# Fitting a minibinder to a MarR family regulator

The site on this MarR family transcriptional regulator from Mycoplasmatota poses a problem of mixed chemistry. Its helices display methionine, isoleucine, leucine and phenylalanine right beside histidines and acidic residues. A binder has to cover the oily surface while leaving the polar groups either a partner or access to water.

The target sequence is: MTEVHVLEAIRNSSIPTMGSVAQKLRVTLGTLTTSVNVLVRKNYVTRYRDETDRRKVYLKLTDSAKEVLKAHDEFHDEMIDSMFKDLELEKDEVLMKSLENISQYFKSHY

The starting design, a minibinder of 72 residues in four helices, is: QSREEYLDELADQYIFVAEDLREIYKDDPKKRAKLELIIRVTKEAKKNKDYDMLDKLSENAKEPIAHYLSLQ

Structure prediction before any mutation:
């Protein structure tokens, strides 16, 4: 679903211009314009121009888009939990010990 | 398609999704650490051609993974 990826890219950009979002998604400005037009029509995104540099077009998420992204984030969490559950269920002593050592290391250095 | 070909492709999908999520959660140390471990263990099993391990590692995630990929 390319639409959700565009919304995520806008949310995750500190300065979400058409240029920076296109670069983050690794698509052309033309490709991004097509996707953003659809999202604007769906009331997920608004555009506005910089007051001093009108070549910069900024993207803003609506509240409807933020609700979509929240549901998508919850799906990501469920997917990660499923992947990790399979790992834990295999309870290979070596694997579990490696996991414990890695977790211990990160806690002591972060 | 053989069992080994299926599991090898499933492992590739699994790794692809885990790497995508790792970028999304790069600023979340706990989720990043889980995803790094998932990626490493799956890549090692794939390298070692440990198809029984690949089967077990994907048991609960294969349907969510397929769903995720269909939405992309």
């Amino acid at each position: 679903m390319t639409e959700v990826h565009v919304l995520e890219a806008i949310r995750n950009s500190s300065i979400p211009t058409m240029g920076s979002v296109a670069q983050k998604l690794r698509v052309t400005l033309g490709t991004l314009t097509t996707s953003v037009n659809v999202l604007v029509r769906k009331n997920y995104v608004t555009r506005y121009r910089d007051e001093t540099d009108r070549r910069k077009v900024y993207l803003k998420l609506t509240d409807s888009a933020k609700e979509v992204l929240k549901a998508h984030d919850e799906f990501h969490d469920e997917m990660i939990d499923s992947m990790f559950k399979d790992l834990e269920l295999e309870k290979d002593e070596v694997l579990m010990k490696s996991l414990e050592n890695i977790s211990q290391y990160f806690k002591s250095h972060y | 398609q053989s069992r080994e070909e299926y599991l090898d492709e499933l492992a590739d999908q699994y790794i692809f999704v885990a790497e995508d999520l790792r970028e999304i959660y790069k600023d979340d140390p706990k989720k990043r650490a889980k995803l790094e471990l998932i990626i490493r263990v799956t890549k090692e099993a794939k390298k070692n051609k440990d198809y029984d391990m690949l089967d077990k590692l994907s048991e609960n995630a294969k349907e969510p993974i397929a769903h995720y990929l269909s939405l992309q």

All structures here are models, and every effect on binding is predicted from them rather than measured. Each step mutates the best design so far, called the incumbent, and is judged against it.

## The hydrophobic patch and its acidic border

The first variant, carrying K31M, L37R and K56Q, is predicted to bind far less strongly. In the starting design, K31 in helix 2 forms a salt bridge with target D77 and rests on I80. Binder L37 meets target L87, and K56 in helix 3 lies against target E90. The variant cannot be placed reliably, so its contacts are unknown. A lost ion pair or a new charge beside oily residues could be responsible.

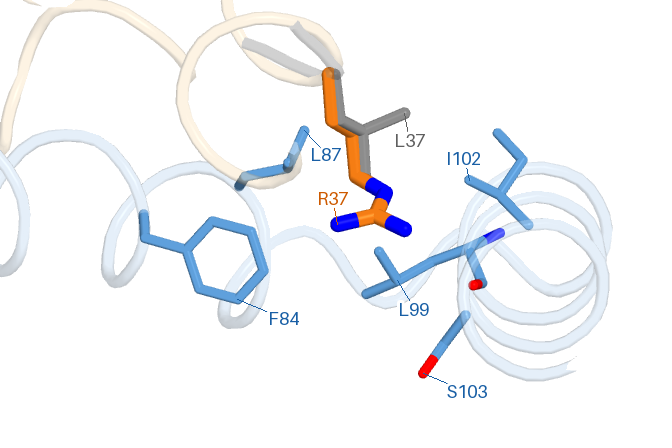
L37R overlaid on the earlier pose, with the old side chain gray, the new one orange, and target F84, L87, L99 and I102 blue. In every panel, a dashed line is a polar contact in that particular model; the text counts only contacts that most of the models share.

With Y14F, N60M and Q72F in place, the binder is expected to hold the target much worse. Y14 in helix 1 hydrogen bonds to the backbone of target M83, loop residue N60 bonds to target D86, and the terminal Q72 grazes target T2. All become nonpolar, and without a dependable model of the complex their effects cannot be separated.

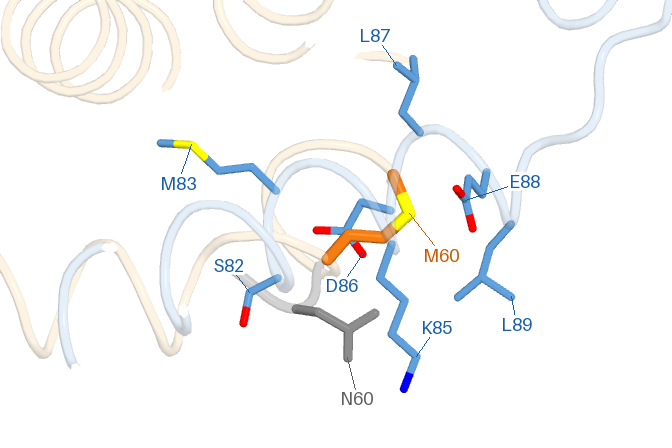
N60M overlaid on the earlier pose, near target S82, M83, D86 and L87.

Predicted binding stays about level with R40K. Neither arginine nor lysine at this helix 2 position keeps a lasting contact with the target, and the charge is conserved. The starting design remains the incumbent.

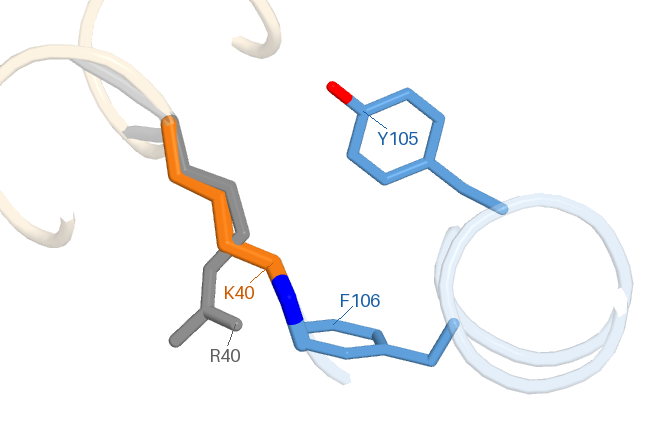
R40K near target Y105 and F106, with the old binder overlaid on the new pose.

The K34Q, K56G and N60H variant is predicted to bind much more weakly. The original residues touch target F84, E90 and D86, respectively, and no clear arrangement emerges for their replacements. Removing lysines may reduce attraction to this acidic site, while glycine could loosen helix 3 and histidine could crowd the loop.

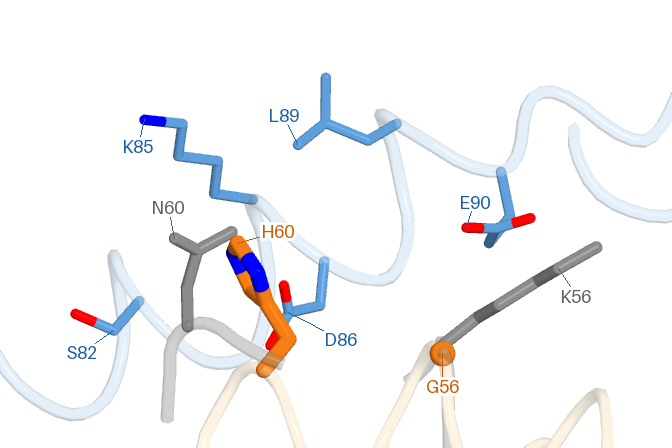
N60H and K56G overlaid on the earlier pose, near target S82, D86 and E90.

## Around the target's methionines

With Y14Q, L57N and I65V, the modelled binder holds the target better and becomes the incumbent. Q14 gives up the tyrosine's hydrogen bond and only brushes target M83, while N57 in helix 3 still lies against target L87. In helix 4, V65 reaches target M79 as well as M83.

Elsewhere, binder L21 gains target I80, Y25 bonds to target D73, and P29 meets target F106. Binder V17, L37 and K56 lose their respective contacts with target M83, L87 and E90. Smaller side chains over the methionines may let the binder settle differently, though no single mutation can take the credit.

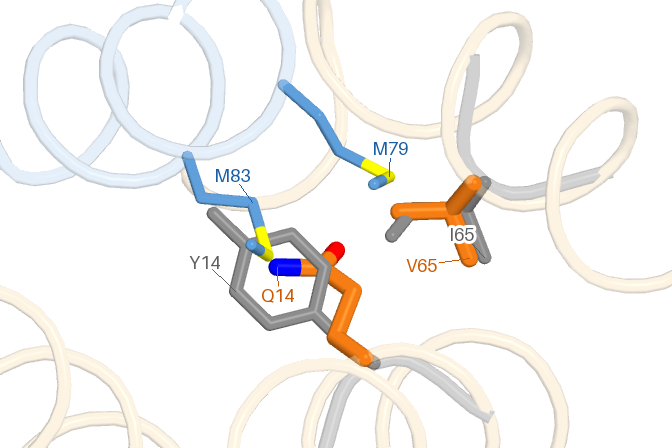
I65V and Y14Q beside target M79 and M83, with the old binder overlaid on the new pose.

Computed binding drops sharply with S58D, E59S and P64M. In helix 3 of the incumbent, S58 grazes target D86 and E59 bonds to it through a backbone hydrogen bond. P64 in helix 4 lightly touches target F75, M79 and S82. The variant's placement is too uncertain to show which change matters.

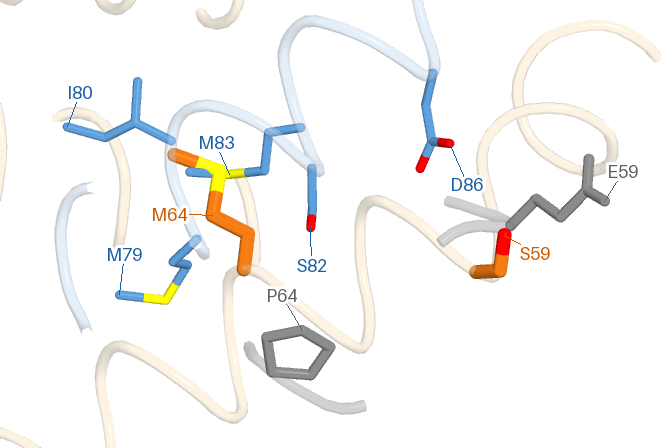
P64M and E59S overlaid on the earlier pose, near target M79, S82, M83 and D86.

The variant with P64M alone is also predicted to bind far less strongly, again without a settled position on the target. This mutation is therefore enough to account for the previous loss. The proline's light contacts do not explain so large an effect, but its compact ring may fit a tight space or set the shape of helix 4.

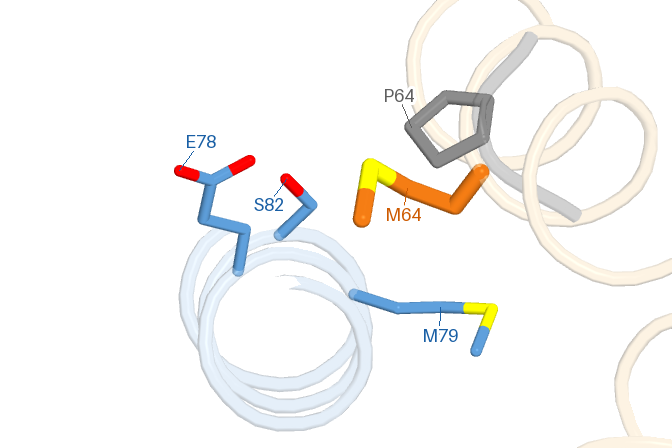
P64M overlaid on the earlier pose, beside target E78, M79 and S82.

## The flanks and the loop between helices 3 and 4

With D20Y, I24V and K56F, the binder is expected to attach much more poorly. In helix 1, D20 has no regular partner and I24 skims target E8, N12 and H76. The incumbent's K56 now forms a salt bridge with target E88, which phenylalanine cannot make. That is one possible cause, with no trustworthy structure to check it against.

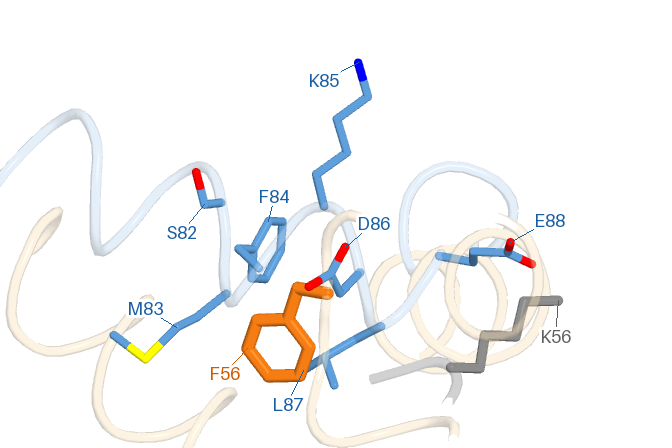
K56F overlaid on the earlier pose, near target D86, L87 and E88.

Predicted binding rises with L37A, S58D and N60G, and all three are carried forward. Binder L37 touches target F84, L89 and L95, whereas alanine keeps only L95. D58 has no steady partner, and G60 retains the backbone hydrogen bond to target D86 while shedding the asparagine's side-chain contacts.

Along helix 2, K30 gains a hydrogen bond to target S103, K34 reaches target L99, and V41 meets target L89. In helix 3, N57 eases off target L87 and E59 loses its bond to target D86. Trimming side chains may allow helix 2 to seat more fully, at some cost to helix 3.

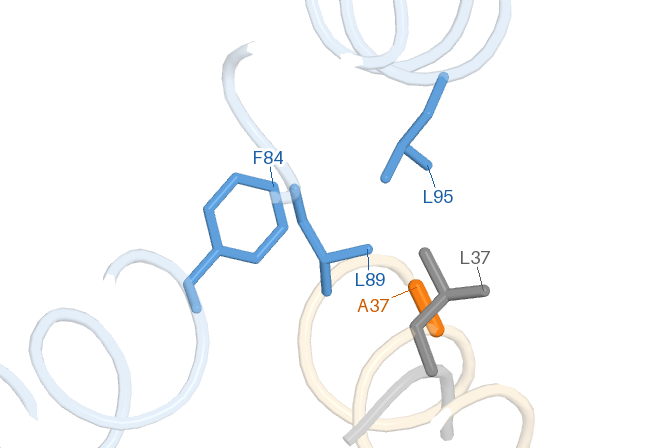
L37A beside target F84, L89 and L95.

The L35R, A61R and P64D variant is computed to bind far more weakly. L35 in helix 2 covers target I80, A61 in helix 4 nestles against target S82 and M83, and P64 now rests on target M79. The complex is poorly defined, but placing charges against this largely nonpolar surface is a likely liability, as is replacing the proline.

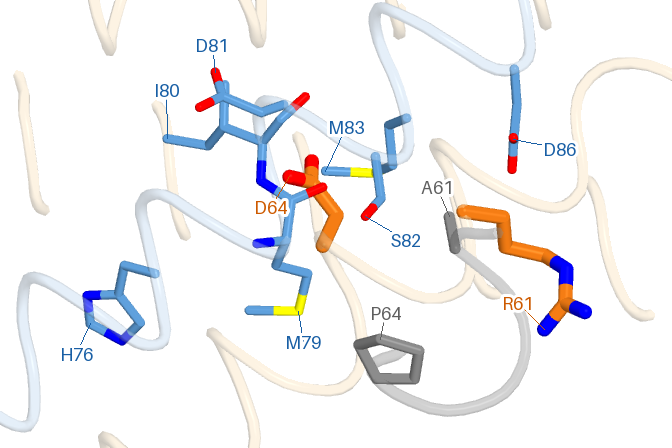
A61R and P64D overlaid on the earlier pose, near target M79, S82, M83 and D86.

With Y25L, K34Y and P64L in place, the predicted hold on the target is much worse. Binder loop residue Y25 hydrogen bonds to target D73 and H76. Binder K34 stretches across target I80, F84 and L99 and pairs with D81. The new contacts are uncertain, but leucine cannot supply the tyrosine's hydroxyl, nor tyrosine the lysine's charge. Losing P64 could also suffice.

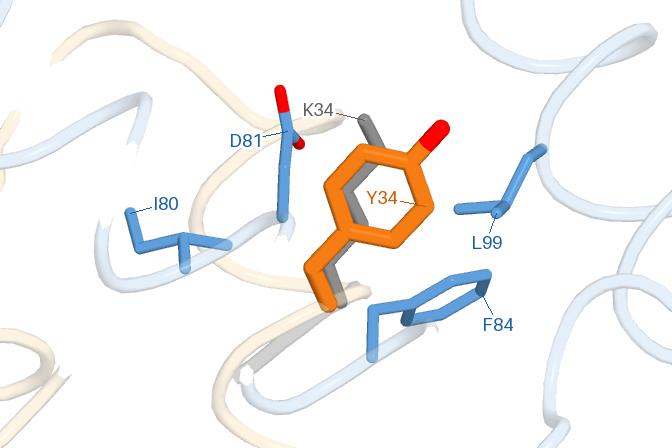
K34Y overlaid on the earlier pose, among target I80, D81, F84 and L99.

Expected binding falls steeply with K31A, A61P and V65A, and no convincing complex results. Alanine removes the salt bridge from K31 to target D77 and shortens the V65 side chain that covers target M79 and M83. Binder A61 makes a backbone hydrogen bond to target D86, which proline, lacking an amide hydrogen, may disrupt.

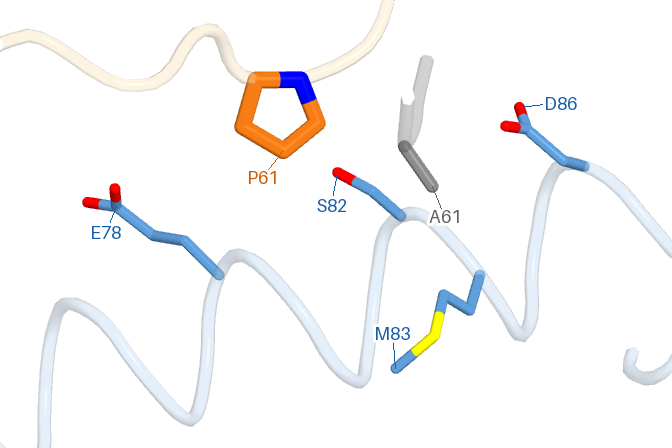
A61P overlaid on the earlier pose, near target E78, S82, M83 and D86.

## The rim near the target's N terminus

The Q72H variant is predicted to bind about as strongly as the incumbent, so it is not kept. Glutamine only grazes target H5, whereas histidine leans on it and forms a hydrogen bond. An added contact at a chain end may be worth little because that end must give up mobility to make it.

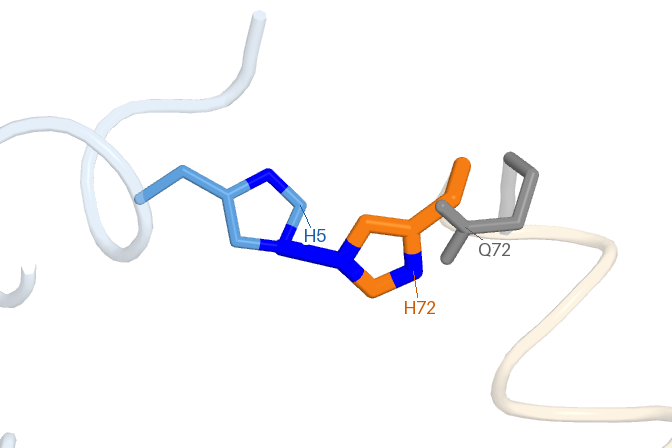
Q72H beside target H5.

With K26P, the binder is expected to bind better, and this variant becomes the incumbent. The lysine, in the loop after helix 1, sits near the like charge of target K24. Proline removes that charge and rests against target N12, while binder P29 gains target I102. Relief of repulsion and a stiffer loop are both plausible reasons, and here the gain belongs to one mutation.

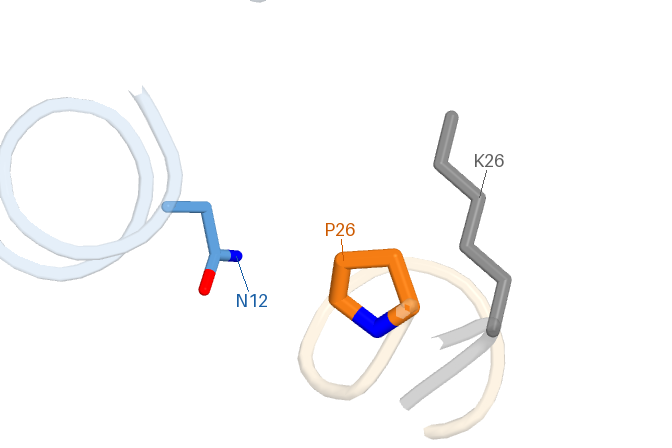
K26P beside target N12.

## The central face and its polar neighbors

Modelled binding goes down a long way with L21F, I38A and G60F. Binder L21 fits against target H76, M79 and I80, and I38 in helix 2 against target M83, F84 and L87, while G60 bonds to target D86. No reliable fit is found. The aromatic rings may crowd the interface, and alanine may leave a hollow in it.

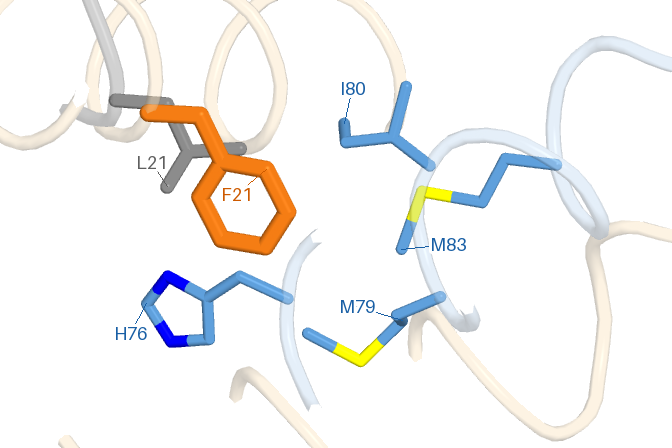
L21F among target H76, M79, I80 and M83.

The E59S variant is predicted to bind about equally well, leaving the incumbent in place. Glutamate makes only glancing contact with target D86, whereas serine sits against it and hydrogen bonds to it. Binder V41 meanwhile loses target L87, so the changes may offset each other.

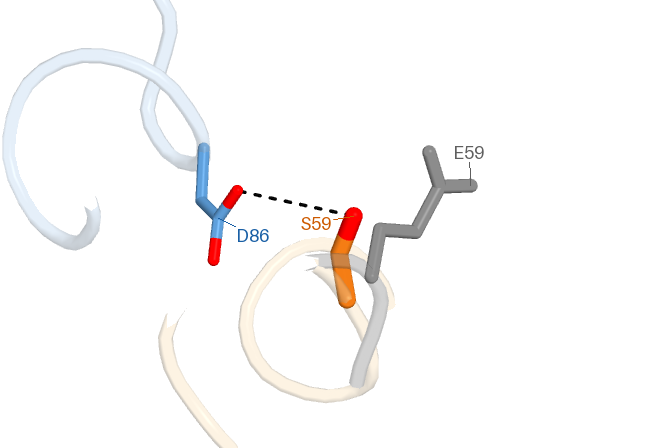
E59S beside target D86.

With I24T, K31G and N57D, the binder is computed to bind far worse and has no well-defined placement. The incumbent's I24 lies on target E8 and makes a backbone hydrogen bond to N12, while N57 brushes target D86 and L87. Aspartate there could repel the target's acidic loop, and glycine forfeits the K31 salt bridge to target D77.

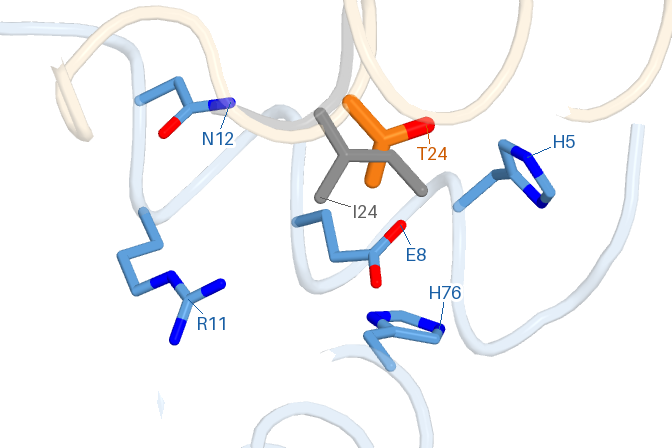
I24T overlaid on the earlier pose, near target E8, R11, N12 and H76.

Predicted binding declines greatly with K31V, I38L and L71M. Here the new contacts can be inspected. V31 loses the salt bridge and scarcely reaches target D77 or I80. L38 keeps target M83 and L87 but loses F84, and M71 in helix 4, like the leucine before it, only skims the target.

Binder Q14, V17 and P29 also lose their packing against target M83, M79 and F106, respectively. New contacts from N57 to target L87 and from G60 to target S82 apparently fail to compensate, suggesting a looser fit overall.

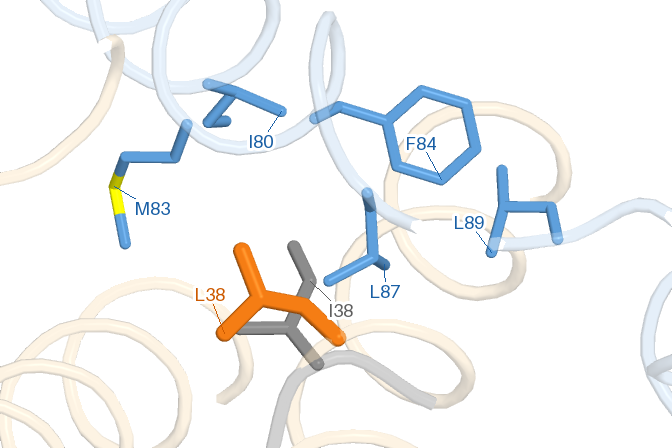
I38L among target I80, M83, F84, L87 and L89.

The D20L variant is expected to bind far less strongly. Although it lacks a partner in an earlier incumbent, binder D20 now hydrogen bonds to target H5. Leucine cannot do so, and the variant finds no secure position. The bond may anchor this edge, or the exposed site may simply need a polar residue.

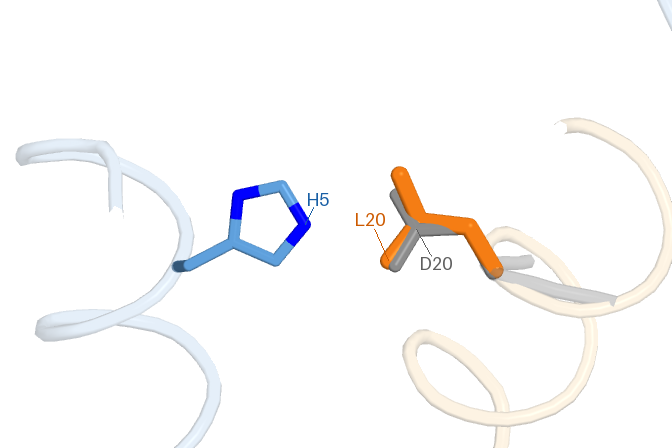
D20L overlaid on the earlier pose, beside target H5.

## The interface as a whole

The best design carries Y14Q, K26P, L37A, L57N, S58D, N60G and I65V. It is predicted to bind far better than the starting design, with a confidently modelled interface.

Its sequence is: QSREEYLDELADQQIFVAEDLREIYPDDPKKRAKLEAIIRVTKEAKKNKDYDMLDKNDEGAKEPVAHYLSLQ

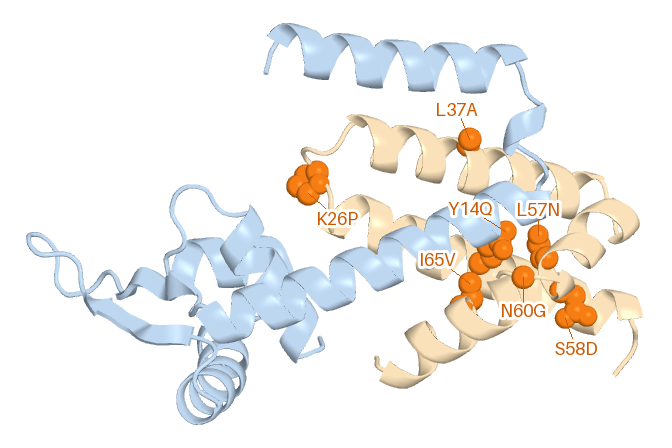
The final complex, with the target pale blue, the binder pale orange, and side chains that differ from the start as orange spheres.

The predictions favor a nonpolar center, in which binder V17, L21, L35, I38, V41, A61, P64, V65 and Y68 cover the target surface around M79, I80, M83, F84 and L87. Around it they favor matched polar groups: binder lysines 31, 34 and 56 for target D77, D81 and E88, binder Y25 for target D73 and H76, and binder D20 for target H5. Small residues at binder positions 60 and 61 present backbone to target D86.

Single mutations give the clearest support to proline at binder positions 26 and 64 and aspartate at 20. Smaller side chains at 14, 37, 60 and 65 are favored only as parts of combinations. The predictions argue against removing the paired lysines or putting charge, bulk or cavities into the center, although that evidence also comes mostly from combined mutations.